Interviewer: The target is a DUF6314 domain-containing protein.

Target sequence: MNIPAPDETPDTGPDFDLRAYLRGAWSVDRTLLDRSTGTSGTFTGVVHFTAHDDGGLLWREEGTVRWASLGGTPFTGPASREYLLQPADTPDVLDVYFPDGRPFHRMGFAGPANQDVHWCDPDTYRVTYRFLGADECGYRWDVTGPAKDQLLESVLHRLEAGPGPAPDASSGASPDARRAE

Starting minibinder sequence: SEALEEAMEELARYLSPNRNLFYFLKDHGQKLHFEDPEEVREQIEEYEKILDELEEEAKKEPDEEKKREMLRLIREWRRFLKDLREELQ

Computed backbone of the complex, before any changes:
Amino acid sequence: MNIPAPDETPDTGPDFDLRAYLRGAWSVDRTLLDRSTGTSGTFTGVVHFTAHDDGGLLWREEGTVRWASLGGTPFTGPASREYLLQPADTPDVLDVYFPDGRPFHRMGFAGPANQDVHWCDPDTYRVTYRFLGADECGYRWDVTGPAKDQLLESVLHRLEAGPGPAPDASSGASPDARRAE
Amino acid sequence: SEALEEAMEELARYLSPNRNLFYFLKDHGQKLHFEDPEEVREQIEEYEKILDELEEEAKKEPDEEKKREMLRLIREWRRFLKDLREELQ
């Protein structure tokens, strides 16, 4: 089969179907480094990109955060987060929204769409997305401000079996509950 | 005064990085779930008592610039501890 030459590394340009690429379940490993103090933490968990209204995706992660403790015992505990993804003008880009619908940033793998900036005065949040293969991607946040100098770096690996519960769409119970009242 | 500065530096090594991580996660929509929230609450209470004592000592600091800095940092830590307590609810 095809072995791409270096100049023909898979292109994530305008025809890349980012929604189809993301859909499903992924493991995530994230590091946080606070460069102002040299302190670090981690998050390990599972990310689901599931179908959502209007051709979008729900981007939900669940896992465990570990960070320096308040009194000598390291904090370790469950955490979760979600964002909404919506189609943009081309299939290789998705618009990212906070759960309440406010715009956040744009996601894509092909430059320049693989980078964006979110301004949260007085701080600057810079994101970079990386395509690492059919089953691997990542992103990093560089956060800077008067009192902030932080790096968050996430690596995602596709999970073969889909770790979330598989909805039984064929359950025999008609999904007529989707009919309007 | 020297003991005060050492206590402030010790708290800064614990509280400031956790404060920064906490607000970063909160600003990015991360919802924390604590497995032993009562232990965390007890730690918060202990730190609040320490901050009460440090505040009284900082008010006695003759160097006005140092006093202002210490009191500002104490206020930032109190706000963090208050916000952390609310997340335990």
């Amino acid at each position: 089969m095809n072995i791409p030459a270096p100049d023909e590394t898979p292109d994530t340009g305008p025809d890349f179907d980012l929604r189809a690429y993301l859909r499903g379940a992924w493991s995530v490993d994230r590091t946080l480094l606070d460069r102002s103090t040299g302190t670090s933490g981690t998050f390990t968990g599972v990310v689901h990109f599931t179908a959502h209204d209007d051709g979008g995706l729900l981007w939900r992660e669940e896992g465990t955060v570990r960070w320096a403790s308040l009194g000598g015992t390291p904090f370790t505990g469950p955490a979760s987060r979600e964002y909404l993804l919506q189609p943009a003008d081309t299939p290789d880009v998705l618009d990212v929204y906070f759960p309440d619908g406010r715009p956040f940033h744009r996601m894509g793998f092909a430059g320049p769409a693989n980078q964006d900036v979110h301004w949260c005065d007085p701080d600057t949040y810079r994101v970079t997305y990386r395509f690492l293969g059919a089953d691997e991607c990542g992103y990093r946040w560089d956060v800077t401000g008067p009192a902030k100098d932080q790096l968050l770096e996430s690596v995602l690996h596709r999970l073969e079996a889909g770790p979330g519960p598989a909805p039984d769409a064929s359950s025999g119970a008609s999904p007529d509950a989707r009919r309007a009242e | 005064s020297e003991a005060l500065e050492e206590a402030m530096e010790e708290l800064a090594r614990y509280l400031s990085p956790n404060r920064n991580l906490f607000y970063f996660l909160k600003d990015h929509g991360q919802k924390l779930h604590f497995e032993d929230p009562e232990e965390v609450r007890e730690q918060i209470e202990e730190y609040e008592k320490i901050l009460d004592e440090l505040e009284e000592e900082a008010k006695k600091e003759p160097d006005e610039e140092k006093k202002r800095e210490m009191l500002r940092l104490i206020r930032e830590w109190r706000r963090f501890l208050k916000d952390l307590r609310e997340e335990l609810q």

All structures and binding outcomes here are computed, not measured.

The first candidate changes the binder's N to L at position 20, F to L at 22 and H to M at 28. What happens?

Designer: In helix 1, N20 grazes target D34, A147 and Q150, F22 has no steady contact, and H28 rests against target Y125 with a backbone hydrogen bond to Y83. Predicted affinity decreases. No reliable pose emerges, and the three effects cannot be separated.

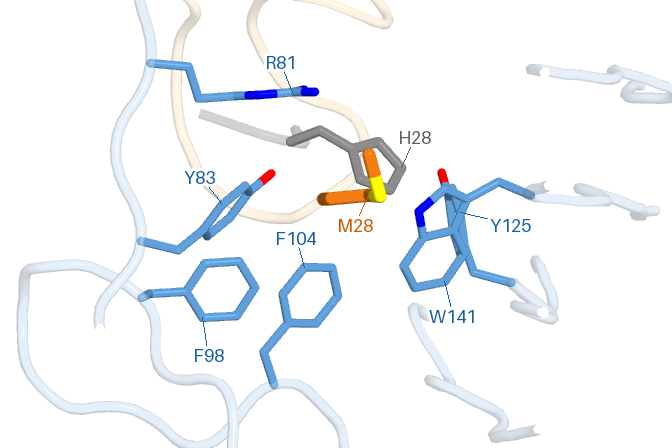
H to M at position 28 is shown near target Y83 and Y125, with the old side chain gray, the new one orange and target residues blue. Here and below, any dashes link polar atoms that lie close in one sampled model; the text follows the consensus of the predictions, so the two can differ.

Interviewer: What about F to Q at position 22, F to M at 24 and L to F at 32?

Designer: Unlike F22, F24 engages the target, at Y125, V143 and L152, while L32 on the binder's strand meets target W67. The candidate ranks far worse, with no dependable pose to show which substitution matters.

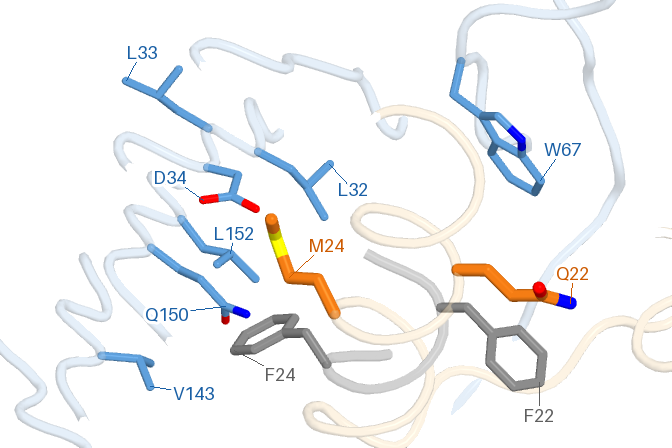
F to M at position 24 and F to Q at 22 appear with target W67, V143 and L152.

Interviewer: And F to P at position 22 alone?

Designer: F22 has no steady contact to lose. The substitution is computed to be unfavorable, and the pose becomes uncertain. Proline lacks a backbone amide hydrogen and probably distorts helix 1.

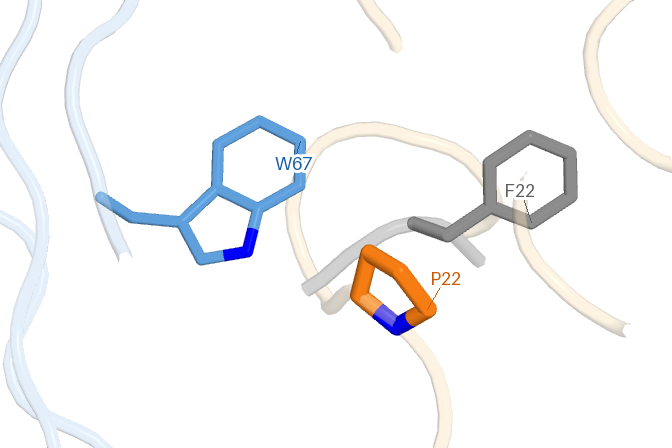
F to P at position 22 appears with target W67.

Interviewer: How does Q to R at position 30 fare?

Designer: This loop glutamine lies against target A79 and R81 and hydrogen-bonds to the S80 backbone. Predicted affinity decreases sharply. The pose is unresolved, but repulsion from target R30 and R81 is plausible.

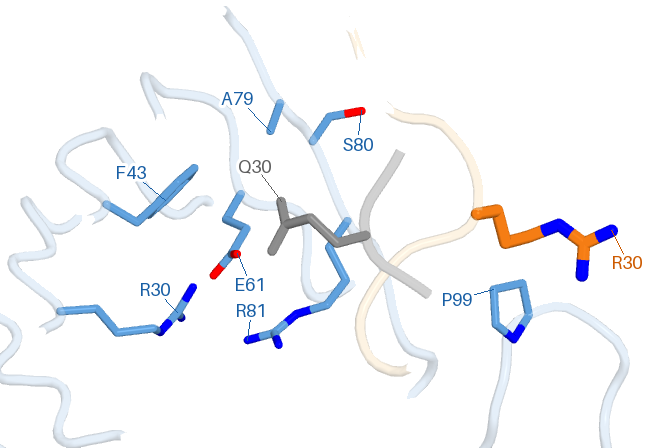
Q to R at position 30 is overlaid on the earlier pose beside target R30, E61 and R81.

Interviewer: What about L to V at position 21?

Designer: L21, in helix 1, touches target L32 and W67. The modelled interface improves, and this becomes the reference, the design that subsequent candidates build on. V21 meets target W67 and F75 in a shifted pose, and binder H33 gains contact with target S80. The shorter side chain may let the helix settle differently.

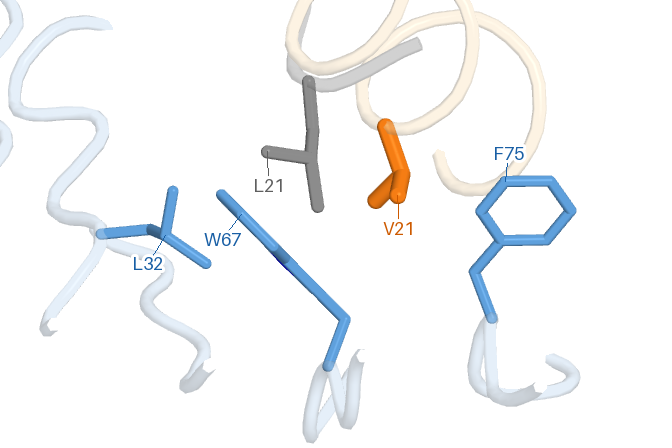
L to V at position 21 appears with target L32, W67 and F75.

Interviewer: And D to M at position 27?

Designer: D27, in helix 1, forms a salt bridge with target K148. The candidate ranks far worse and cannot be placed reliably, probably because methionine offers no complementary charge.

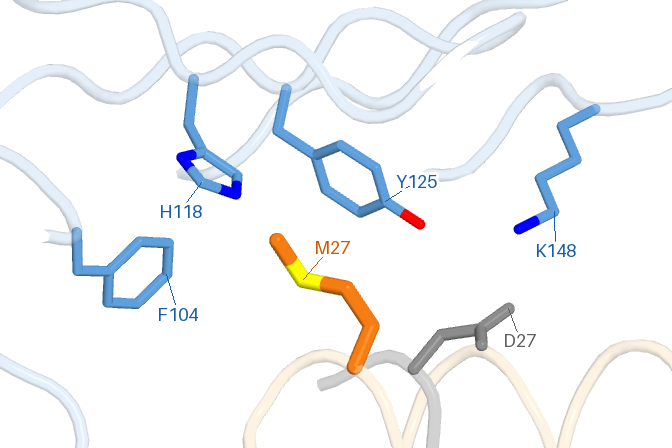
D to M at position 27 appears with target Y125 and K148.

Interviewer: Take L to I at position 25, K to R at 31 and L to A at 32.

Designer: Binder L25 touches target V65, K31 pairs backbones with target S80, and binder L32 now meets target F75. The combination is computed to be strongly unfavorable, leaving no trustworthy pose. Alanine may remove support from the binder's strand, though its effect is not isolated.

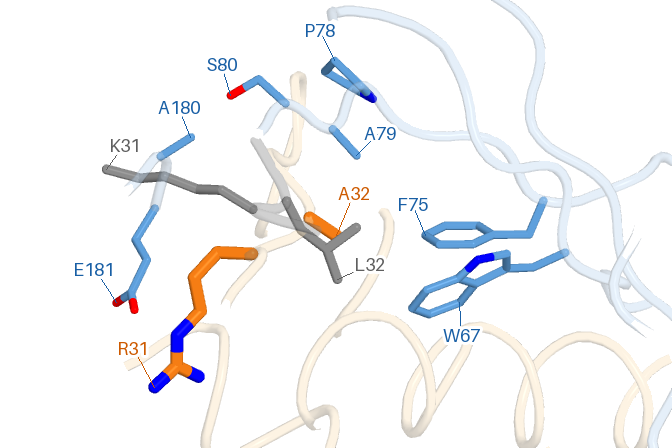
K to R at position 31 and L to A at 32 appear with target F75 and S80.

Interviewer: What does N to L at position 20 do alone?

Designer: In the reference, N20 sits against target T37. Predicted affinity decreases. Leucine touches the same threonine, so the contacts do not explain the difference.

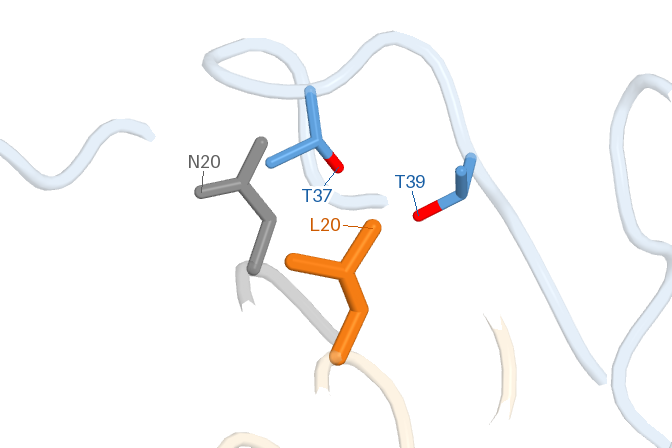
N to L at position 20 appears with target T37 and T39.

Interviewer: How about N to S at position 18, V to N at 21 and F to L at 24?

Designer: N18 brushes target F75, V21 touches target W67 and F75, and F24 covers a target patch including L32, W67 and L152. The modelled interface deteriorates greatly, with no credible pose. Polar asparagine may suit those aromatic rings poorly, but any of the three could contribute.

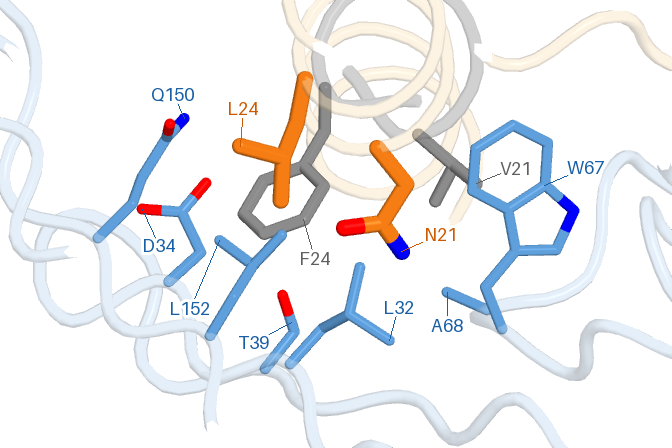
F to L at position 24 and V to N at 21 appear with target L32, W67 and L152.

Interviewer: And F to M at position 24 by itself?

Designer: F24 contacts target L32, L33, D34, W67, Q150 and L152. This candidate ranks better and becomes the reference. M24 retains target L32, Q150 and L152. Binder N18 gains target T73 and F75, and V21 gains target L70, while L25 loses target V65. Flexible methionine may help its neighbors fit.

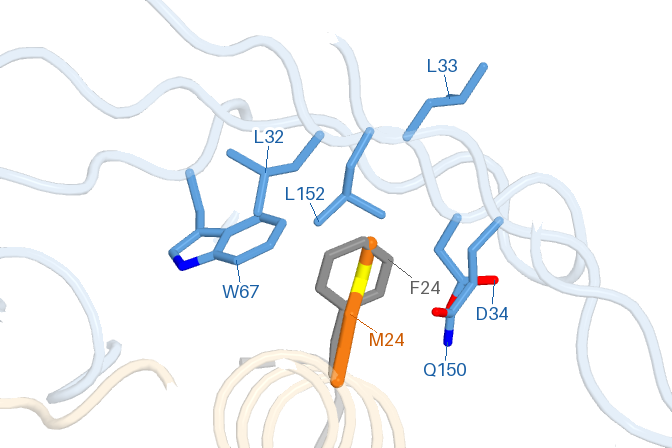
F to M at position 24 appears with target L32, Q150 and L152.

Interviewer: What about V to M at position 21, H to F at 28 and H to Y at 33?

Designer: V21 meets target W67, L70 and F75. H28 lies against target Y125, W141 and L152 and hydrogen-bonds to R81, Y83 and Q150, while H33 pairs backbones with target P78. Predicted affinity is essentially unchanged, so the reference stays. In a shifted pose, M21 meets target T39, S40 and W67, and Y33 preserves the histidine's contacts. F28 adds target F104 and V143 but loses the R81 and Q150 bonds. Gains and losses may cancel.

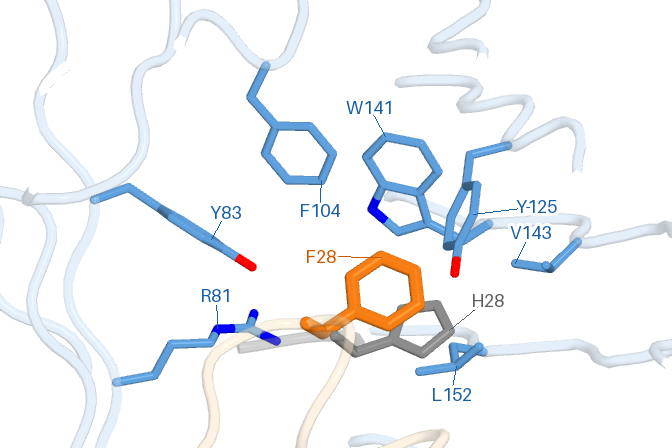
H to F at position 28 appears with target F104, Y125 and W141.

Interviewer: Consider S to T at position 16, Q to F at 30 and Q to R at 43.

Designer: S16 and Q43 have no steady target contact. Q30 touches target F43 and A79 and hydrogen-bonds to R30, E61 and the S80 backbone. Predicted affinity increases, and all three enter the reference. F30 lies against target F43, A79, S80 and R81. R43, in helix 2, bonds to the backbone of target T73 and touches F75, while T16 stays unengaged. Binder Y14 and N18 also gain bonds to that target loop's backbone. Both aromatic packing and a firmer hold on the loop may help.

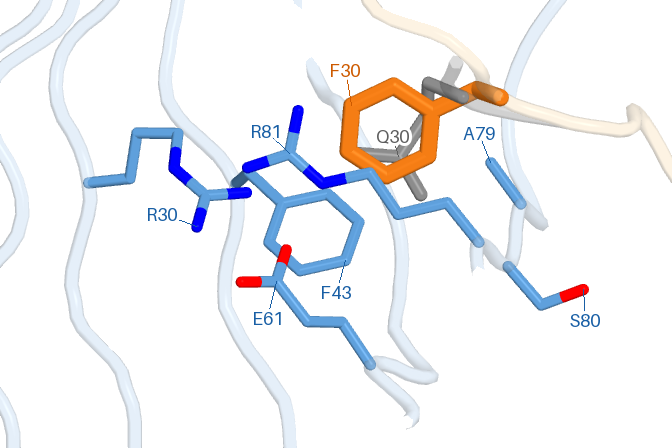
Q to F at position 30 appears with target F43, A79 and R81.

Interviewer: And F to L at position 34?

Designer: This loop residue only skims target F75. The candidate ranks far worse. Leucine skims it too, so the contacts offer no explanation; the ring may support the binder's own fold.

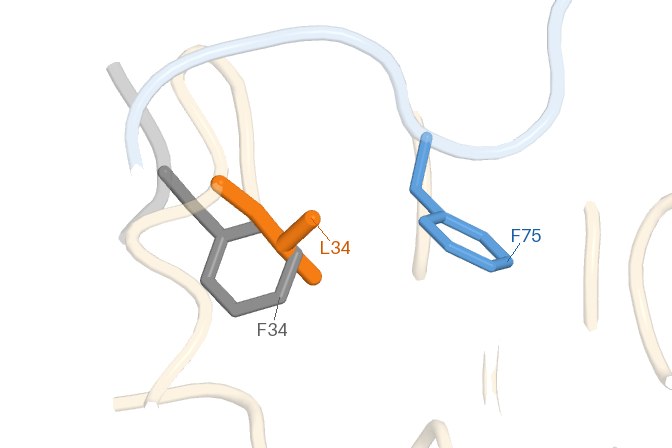
F to L at position 34 appears with target F75.

Interviewer: What happens with F to S at position 22, F to Q at 30 and L to F at 84?

Designer: F22 grazes target T76, F30 covers the patch around target F43, and L84, in helix 3, meets target F75. The modelled interface deteriorates markedly. The pose shifts, and neither S22 nor F84 holds a target contact. Q30 recovers bonds to target R30 and S80, but Y14 and N18 lose theirs to the target loop. Lost packing may matter, though no single cause is isolated.

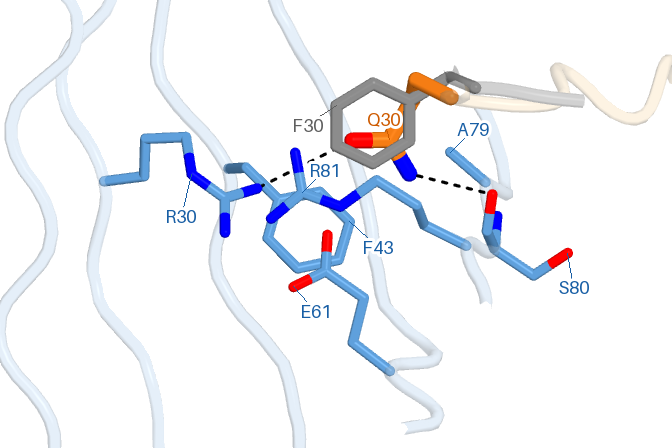
F to Q at position 30 appears with target R30, F43 and S80.

Interviewer: How does D to V at position 27 compare?

Designer: D27 still pairs with target K148. Predicted affinity decreases steeply. In a shifted pose, valine touches target K148 and Y125 and makes a backbone hydrogen bond to Y125, but the salt bridge is gone. Together with the methionine result, this suggests that hydrophobic contact cannot replace the charge.

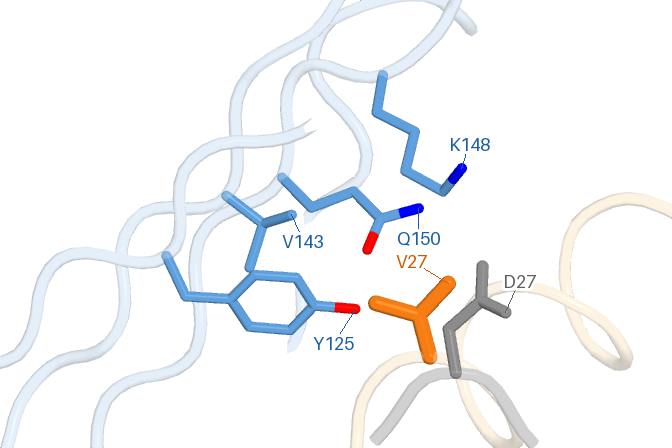
D to V at position 27 appears with target Y125 and K148.

Interviewer: And G to L at position 29?

Designer: This loop glycine lightly touches target S80, R81 and Y83. The substitution is computed to be highly unfavorable, with no reliable pose. The turn probably needs glycine's small size or backbone freedom.

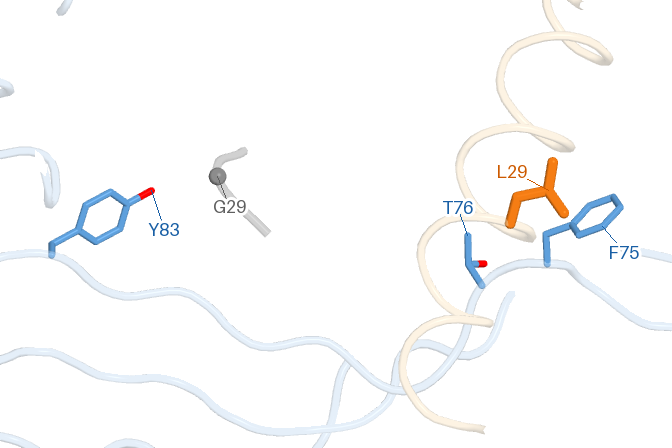
G to L at position 29 is overlaid on the earlier pose with target F75, T76 and Y83.

Interviewer: Which design ranks best overall?

Designer: The one carrying T16, V21, M24, F30 and R43. It ranks far better than the start, with a confidently predicted interface.

Its sequence: SEALEEAMEELARYLTPNRNVFYMLKDHGFKLHFEDPEEVRERIEEYEKILDELEEEAKKEPDEEKKREMLRLIREWRRFLKDLREELQ

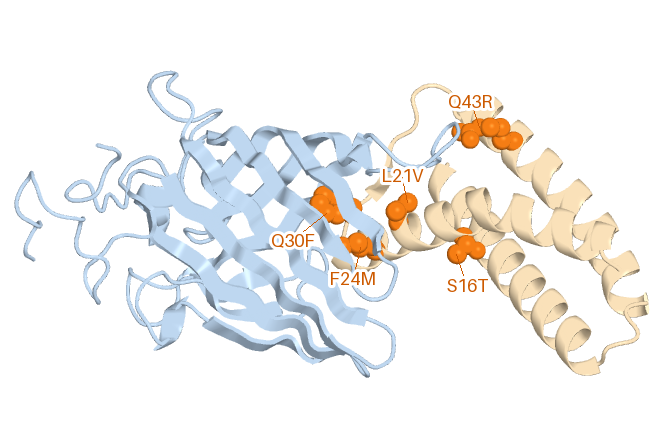
The whole complex shows the target pale blue, the binder pale orange and side chains that differ from the start as orange spheres.

Interviewer: What does this target want from a binder?

Designer: The predictions favor compact valine at 21 and flexible methionine at 24, facing the hydrophobic surface around target L32, W67 and L152. They also favor an acidic residue at 27 opposite target K148, and asparagine over leucine at 20. Binder H28 combines ring packing with hydrogen bonds, while K31 and H33 pair backbones with target S80 and P78.

Aromatic F30 beside target F43 and long, polar R43 at the target's T73 loop are favored as part of a combination. Target F75 is surrounded by all three binder helices, through residues including Y14, V40, Y47, F80 and L84.

The predictions disfavor proline at 22, hydrophobic replacements at 27, bulk at 29, arginine at 30 and leucine in place of F34.